The antibiotic biosynthesis monooxygenase from a Caulobacteraceae bacterium, here possibly a single domain of the protein, set a mixed chemical problem for an antibody Fv. Its chosen site combined a greasy strand surface, with Val89 and Ile91, and helices carrying Arg60, Arg64 and Arg80 beside the acids Glu61 and Glu77. A binder therefore had to bury hydrophobic side chains while satisfying charges of both signs. All structures and outcomes described here were computed, and none is an experimental finding.

The target sequence was: MAVGAVARFRCAPGAEDKVAEILTRLRGDVRKEPGNLVYDIYRSRADPSAIVVLERYRDREAVRTHAGAAYVQAFGEAVRPLLQSDIEVEILQGVGDE

The starting VH and VL sequences, each numbered sequentially along its own chain, were: VH: QVQLQQSGAELVRPGTSVKISCKASGYWFLFLFIGWVKQRPGHGLEWIGDILFMYKLENYNEKFKGKATLTADTSSSTAYMQLSSLTSEDSAVYFCATKSGDTTYWGQGTTLTVSS VL: DIQMTQSSSSFSVSLGDRTTITCKASEDISNKLAWFQQKPGNAPRLLISGASNRATGVPSRFSGSGSGKDYTLSITSLQTEDVATYYCQQRYSSKWTFGGGTKLEIK

In the starting model, VH did most of the work. In CDR-H1, Trp28 packed against target Gly76, Arg80 and Ile87, Phe31 against Val72, Phe75, Gly76 and Ile87, and Phe33 against Arg64, Ala67 and Gly68. In CDR-H2, Asp50 formed a salt bridge with Arg64, while Tyr55 hydrogen-bonded to Glu55 and packed on Val63, Val89 and Ile91. VL contributed chiefly Ser94, hydrogen-bonded to Glu61. This design was the first baseline.

The first round introduced VH Trp28Phe/Asp50Phe. Its interface score was predicted to be far worse than the baseline's, so the baseline stood. The model gave no reliable placement of the mutant, leaving no new contacts to compare. Replacing Asp50 removed the negative charge facing Arg64, a probable part of the loss, though the share owed to Trp28Phe could not be separated.

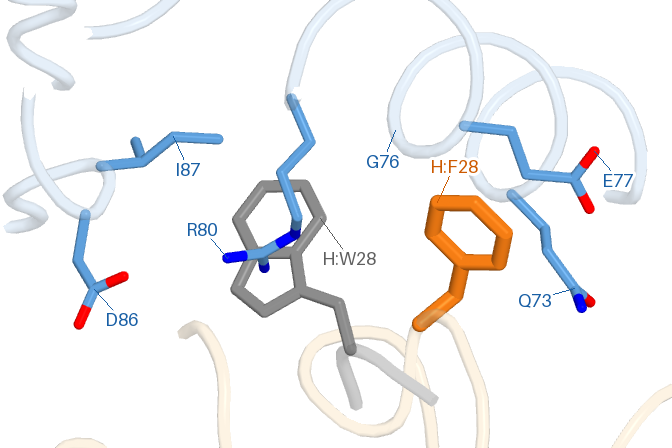
Close-up of VH Trp28Phe near target Gly76, Arg80 and Ile87, with the old side chain in gray, the new one in orange and the target's residues in blue. The close-ups each come from a single predicted structure, whose polar contacts are dashed; the description keeps to bonds found in a majority of the models.

The second round tested VH Phe31Leu/Tyr55Asp. Introducing these mutations was expected to give much looser binding, and the baseline was kept. Again the mutant could not be placed with confidence. In the baseline, Tyr55 had lain over Val63, Val89 and Ile91; a small charged aspartate probably suited that hydrophobic surface poorly, while Phe31Leu gave up an aromatic ring.

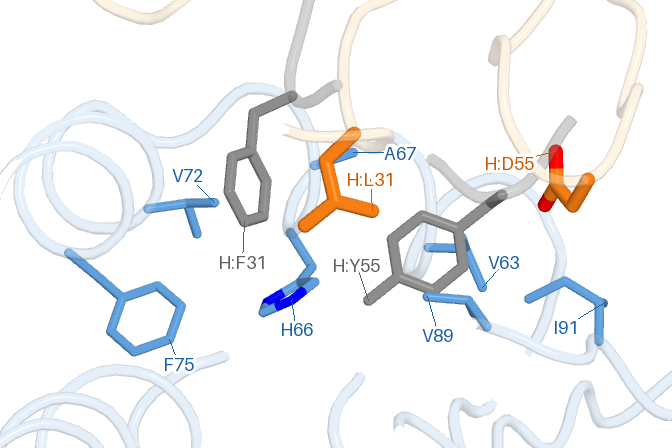
Close-up of VH Phe31Leu and Tyr55Asp near target Val63, Phe75, Val89 and Ile91.

The third round combined VH Trp28Tyr with Glu58Asp. The pair was predicted to favor complex formation and became the new baseline. Tyr28 still packed on Arg80 and Ile87, lost the contact with Gly76, and gained hydrogen bonds to Asp86 and to the backbone of Ile87. Asp58, in CDR-H2, kept the backbone hydrogen bond to Arg60 that Glu58 had made. The likeliest reason was the tyrosine hydroxyl, which added polar bonding that tryptophan had not supplied here.

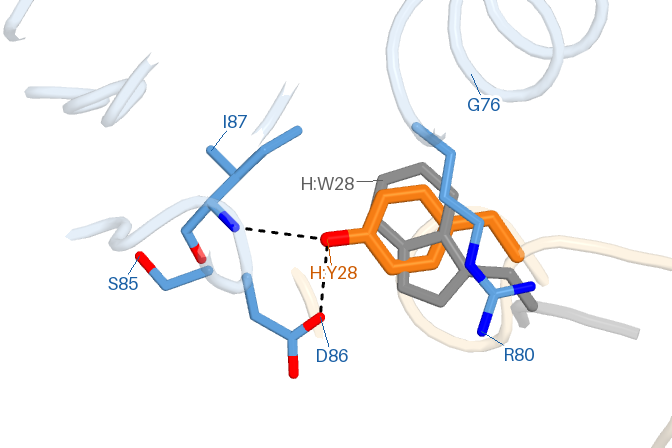
Close-up of VH Trp28Tyr near target Gly76, Arg80, Asp86 and Ile87.

In the fourth round, VH Gly26Ser/Leu30Ile was introduced at the edge of CDR-H1. Within the binding region, these mutations were predicted to disfavor binding strongly, and the baseline did not change. Ser26 lost the slight contact of Gly26 with Glu77, and residue 30 exchanged packing on Asp86 for packing on Ile87. Nearby, Tyr27 lost its contacts with Gln73 and Tyr28 its hydrogen bond to Asp86. The loss of those polar contacts may have been the cause, but the two mutations could not be told apart.

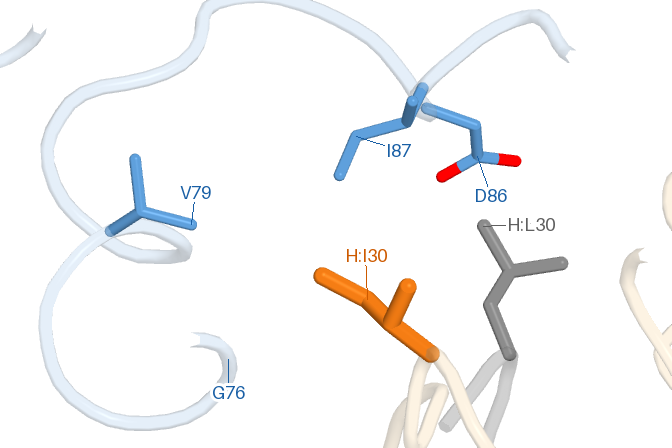
Close-up of VH Leu30Ile near target Gly76, Val79, Asp86 and Ile87.

The fifth round paired VH Leu52Ile with Gly101Asp. Relative to the baseline, the pair was predicted to make the interaction with the target stronger, and it was carried forward. Ile52, in CDR-H2, packed on Val63 and Arg64 as well as Ala67, the only one of these Leu52 had touched. In CDR-H3, residue 101 exchanged a backbone hydrogen bond to Gln73 for a backbone-to-backbone one with Gly68. The wider hydrophobic contact of Ile52 was a plausible contributor.

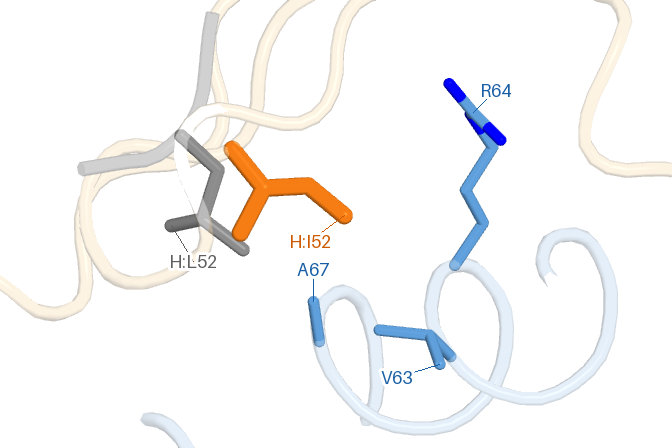
Close-up of VH Leu52Ile near target Val63, Arg64 and Ala67.

The sixth round introduced VH Phe33Leu/Ser100Tyr. Against the baseline, the double mutant was predicted to be a much poorer binder and was not adopted. Phe33 had packed on Arg64, Ala67 and Gly68, whereas Leu33 only grazed Arg64. Tyr100 packed on Gln73 but lost the hydrogen bond made by Ser100. The smaller, non-aromatic side chain at 33 probably left part of the helix surface uncovered.

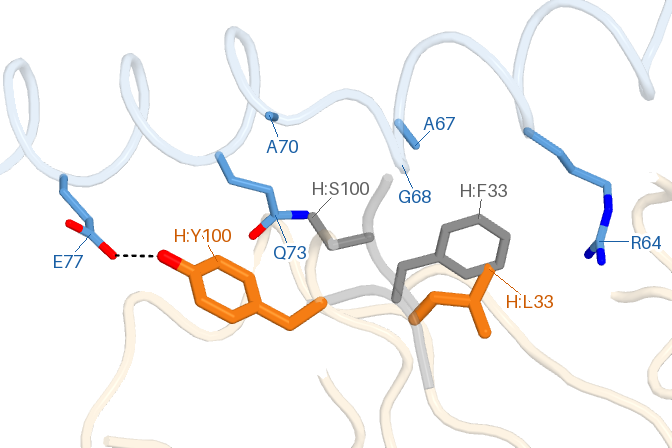
Close-up of VH Phe33Leu and Ser100Tyr near target Arg64, Ala67, Gly68 and Gln73.

The seventh round tested VH Tyr28Asn/Phe29Tyr. Its interface score was predicted to be worse than the baseline's, which was retained. Asn28 kept packing on Arg80 and bonded to the backbone of Gly76, but the contacts of Tyr28 with Asp86 and Ile87 disappeared. Phe29 had touched Arg80 only lightly, and Tyr29 made no lasting contact. The short, polar asparagine probably could not replace the tyrosine ring.

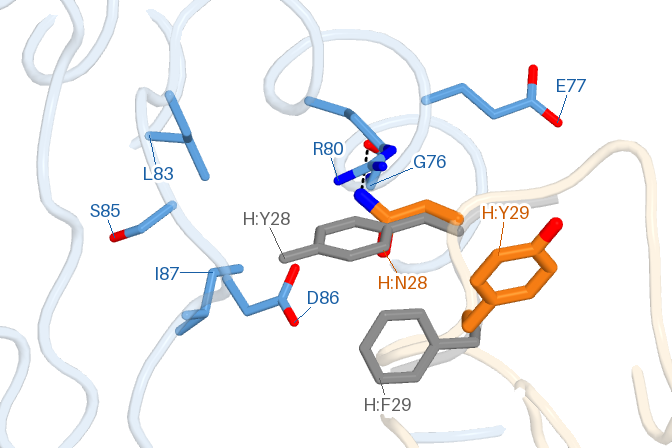
Close-up of VH Tyr28Asn and Phe29Tyr near target Gly76, Arg80, Asp86 and Ile87.

The eighth round introduced VH Asp50Glu/Ser100Arg. These mutations were expected to bring much looser binding, so the baseline held. Yet Glu50 retained the salt bridge with Arg64, and Arg100 retained the hydrogen bond to Gln73 and packed on it. Elsewhere, Tyr28 lost its packing on Asp86, Ile52 on Val63, and Asn59 on Arg64. Both new side chains were larger, which may have disturbed the fit, but the direct contacts did not explain so large a drop.

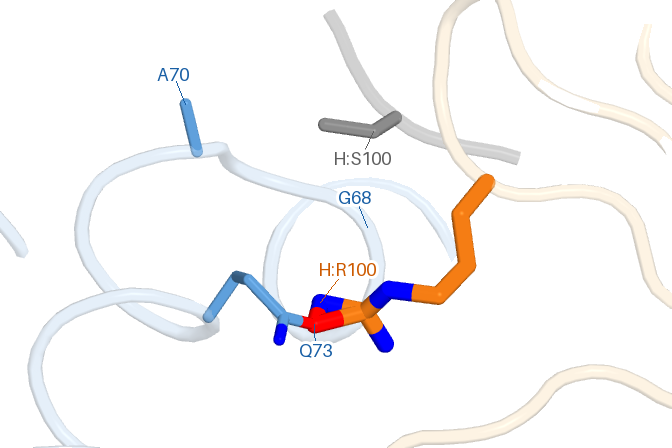
Close-up of VH Ser100Arg near target Gly68, Ala70 and Gln73.

The ninth round joined VH Leu57Met with Asp101Lys. The pair was predicted to disfavor complex formation strongly, and the baseline remained in place. Met57 packed on Arg60 as well as Val63, a gain over Leu57. Lys101, however, lost the backbone pairing with Gly68 and merely brushed Ala70, while Tyr28 lost its contacts with Asp86 and its bond to the Ile87 backbone. Those losses possibly outweighed the gain at 57.

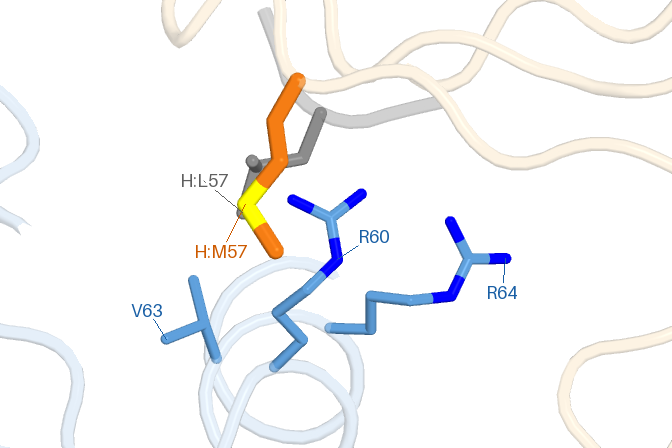
Close-up of VH Leu57Met near target Arg60, Val63 and Arg64.

In the tenth round, VH Tyr28Trp/Phe31Val returned tryptophan to position 28. Within the binding region, the pair was predicted to disfavor binding, and the baseline was unchanged. Trp28 packed widely, reaching Leu83, and kept a hydrogen bond to Asp86, but lost the one to the Ile87 backbone. Val31 touched only Gly76, where Phe31 had also covered Val72, Phe75 and Ile87. The smaller side chain at 31 was probably a large part of the loss.

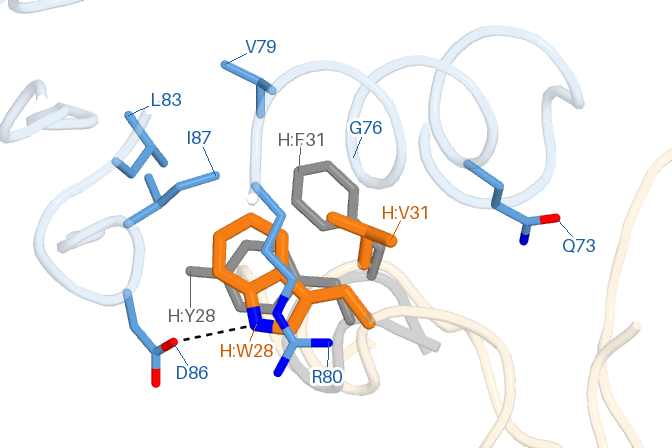
Close-up of VH Tyr28Trp and Phe31Val near target Gly76, Arg80, Leu83, Asp86 and Ile87.

The eleventh round tested VH Ile34Met/Met54Leu. Relative to the baseline, these mutations were predicted to make the interaction stronger, and they entered the new baseline. Residue 34 made no lasting target contact before or after. Leu54, in CDR-H2, packed on both Ile87 and Val89, whereas Met54 had packed on Val89 alone. A compact hydrophobic side chain probably suited this greasy patch, although an indirect effect of Met34 could not be excluded.

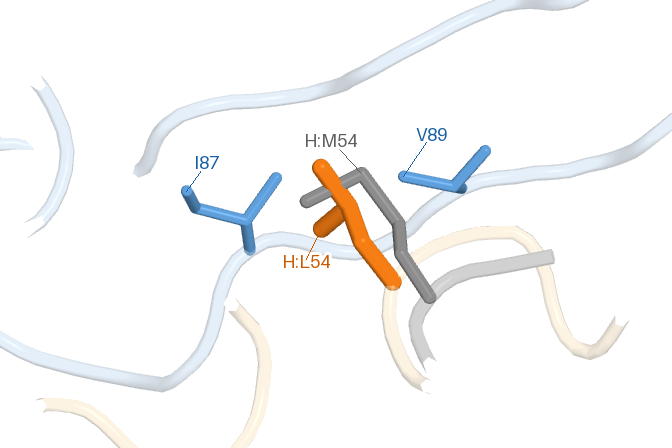
Close-up of VH Met54Leu near target Ile87 and Val89.

The twelfth round combined VH Phe53Pro with VL Arg91Tyr. Against the baseline, the result was predicted to be a much poorer binder and was set aside. Neither position touched the target steadily, before or after. Tyr27 did lose its hydrogen bond to the Gln73 backbone and its packing on Glu77, and Tyr28 its bond to Asp86. Proline restricts the backbone and may have disturbed the loop, but the contacts gave no firm explanation.

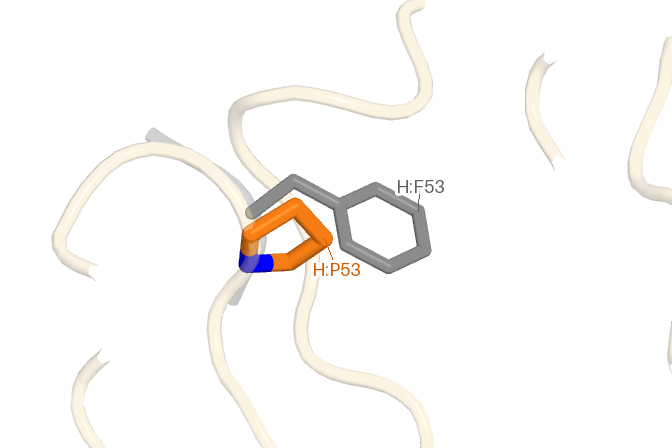
Close-up of VH Phe53Pro, with no target residue close enough to be drawn.

The thirteenth round introduced VH Asp101Lys/Asp102Gly. Its interface score was predicted to be worse than the baseline's, so nothing was carried forward. Lys101 gained a salt bridge with Glu77 and a backbone hydrogen bond to Gln73, but lost the pairing with Gly68 and the packing on Ala69. Asp102 had only grazed Ala70, and Gly102 made no steady contact. The new charge pair evidently did not compensate in the model.

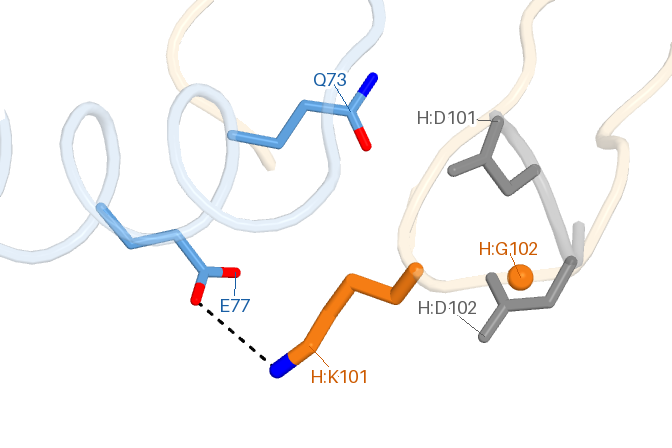
Close-up of VH Asp101Lys and Asp102Gly near target Gln73 and Glu77, with the old binder laid onto the new pose.

The fourteenth round tested VH Tyr28His/Phe33Gly. These mutations were expected to loosen binding greatly, and the baseline survived. His28 only skimmed Glu77 and Arg80, losing the bonds of Tyr28 to Asp86 and the Ile87 backbone. Gly33, having no side chain, lost the packing of Phe33 on Arg64 and Ala67. The loss of both aromatic contacts was a likely reason.

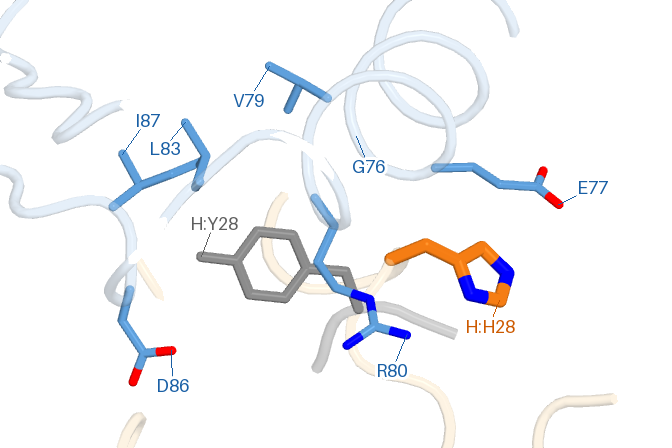
Close-up of VH Tyr28His near target Gly76, Arg80, Asp86 and Ile87.

The fifteenth round paired VH Gly26Phe with Asp50Ala. The pair was predicted to disfavor complex formation strongly and was not retained. The binder settled in a different pose, in which neither residue made a steady contact. Ala50 could not form the salt bridge of Asp50 with Arg64, probably a serious loss, though the bulk of Phe26 may also have contributed.

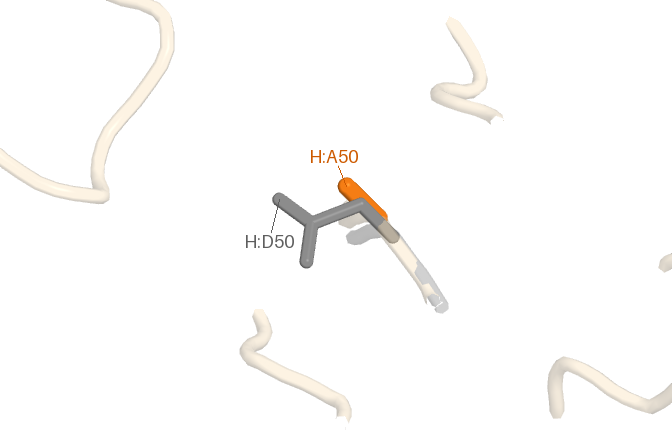
Close-up of VH Asp50Ala, with the old binder laid onto the new pose and no target residue close enough to be drawn.

The sixteenth round introduced VH Leu30Ile/Asp101Asn. Within the binding region, the pair was predicted to disfavor binding, leaving the baseline as it was. Ile30 again exchanged packing on Asp86 for packing on Ile87. Asn101 kept the backbone pairing with Gly68 but lost the packing on Ala69. The changes in contact were small, and the cause remained uncertain.

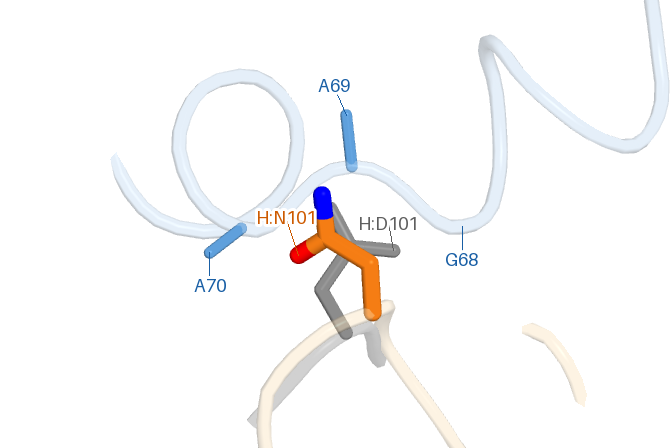
Close-up of VH Asp101Asn near target Gly68, Ala69 and Ala70.

The best design was thus the baseline set in the eleventh round, carrying VH Trp28Tyr, Ile34Met, Leu52Ile, Met54Leu, Glu58Asp and Gly101Asp, with VL unchanged. It was predicted to bind far better than the starting design, and its interface was modelled with confidence.

The final VH and VL sequences were: VH: QVQLQQSGAELVRPGTSVKISCKASGYYFLFLFMGWVKQRPGHGLEWIGDIIFLYKLDNYNEKFKGKATLTADTSSSTAYMQLSSLTSEDSAVYFCATKSDDTTYWGQGTTLTVSS VL: DIQMTQSSSSFSVSLGDRTTITCKASEDISNKLAWFQQKPGNAPRLLISGASNRATGVPSRFSGSGSGKDYTLSITSLQTEDVATYYCQQRYSSKWTFGGGTKLEIK

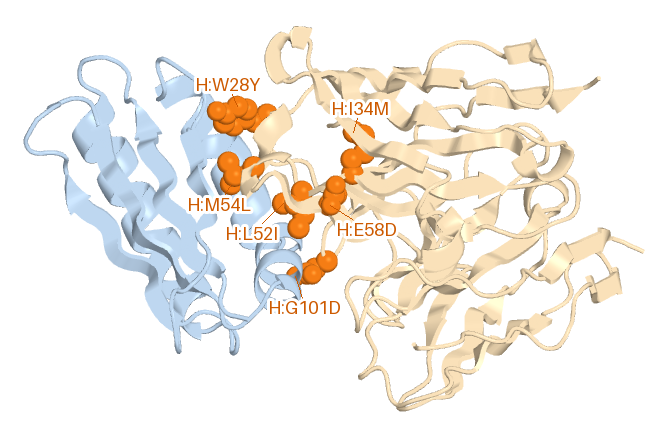
The whole final complex, with the target in pale blue, the binder in pale orange and the side chains that differ from the start as orange spheres.

Taken together, the predictions favored a VH-dominated interface. At position 28 they favored tyrosine, which packed on Arg80 and Ile87 while hydrogen-bonding to Asp86 and the Ile87 backbone; phenylalanine, asparagine, tryptophan and histidine all appeared in losing pairs. Positions 31 and 33 seemed to need phenylalanine against the helices, since every smaller replacement fell in a losing pair. Position 50 favored aspartate opposite Arg64: losing the charge coincided with large drops, and even glutamate, which kept the salt bridge, failed alongside Ser100Arg.

Around the strands, the predictions favored Tyr55, which could both pack and hydrogen-bond, with leucine at 54 and isoleucine at 52 as hydrophobic neighbors. In CDR-H3, they favored a small Ser100 beside Gln73 and Asp101 beside Gly68; lysine at 101 lost twice, even with a salt bridge to Glu77. The changes to avoid were therefore trimmed aromatics, a lost acid at 50, bulk at 100 and Leu30Ile, which lost in both its pairs. Because every round changed two residues at once, these remain preferences of the model rather than isolated effects. VL Ser94, bonded to Glu61 and Arg64 in the final model, was never varied, so its importance is untested.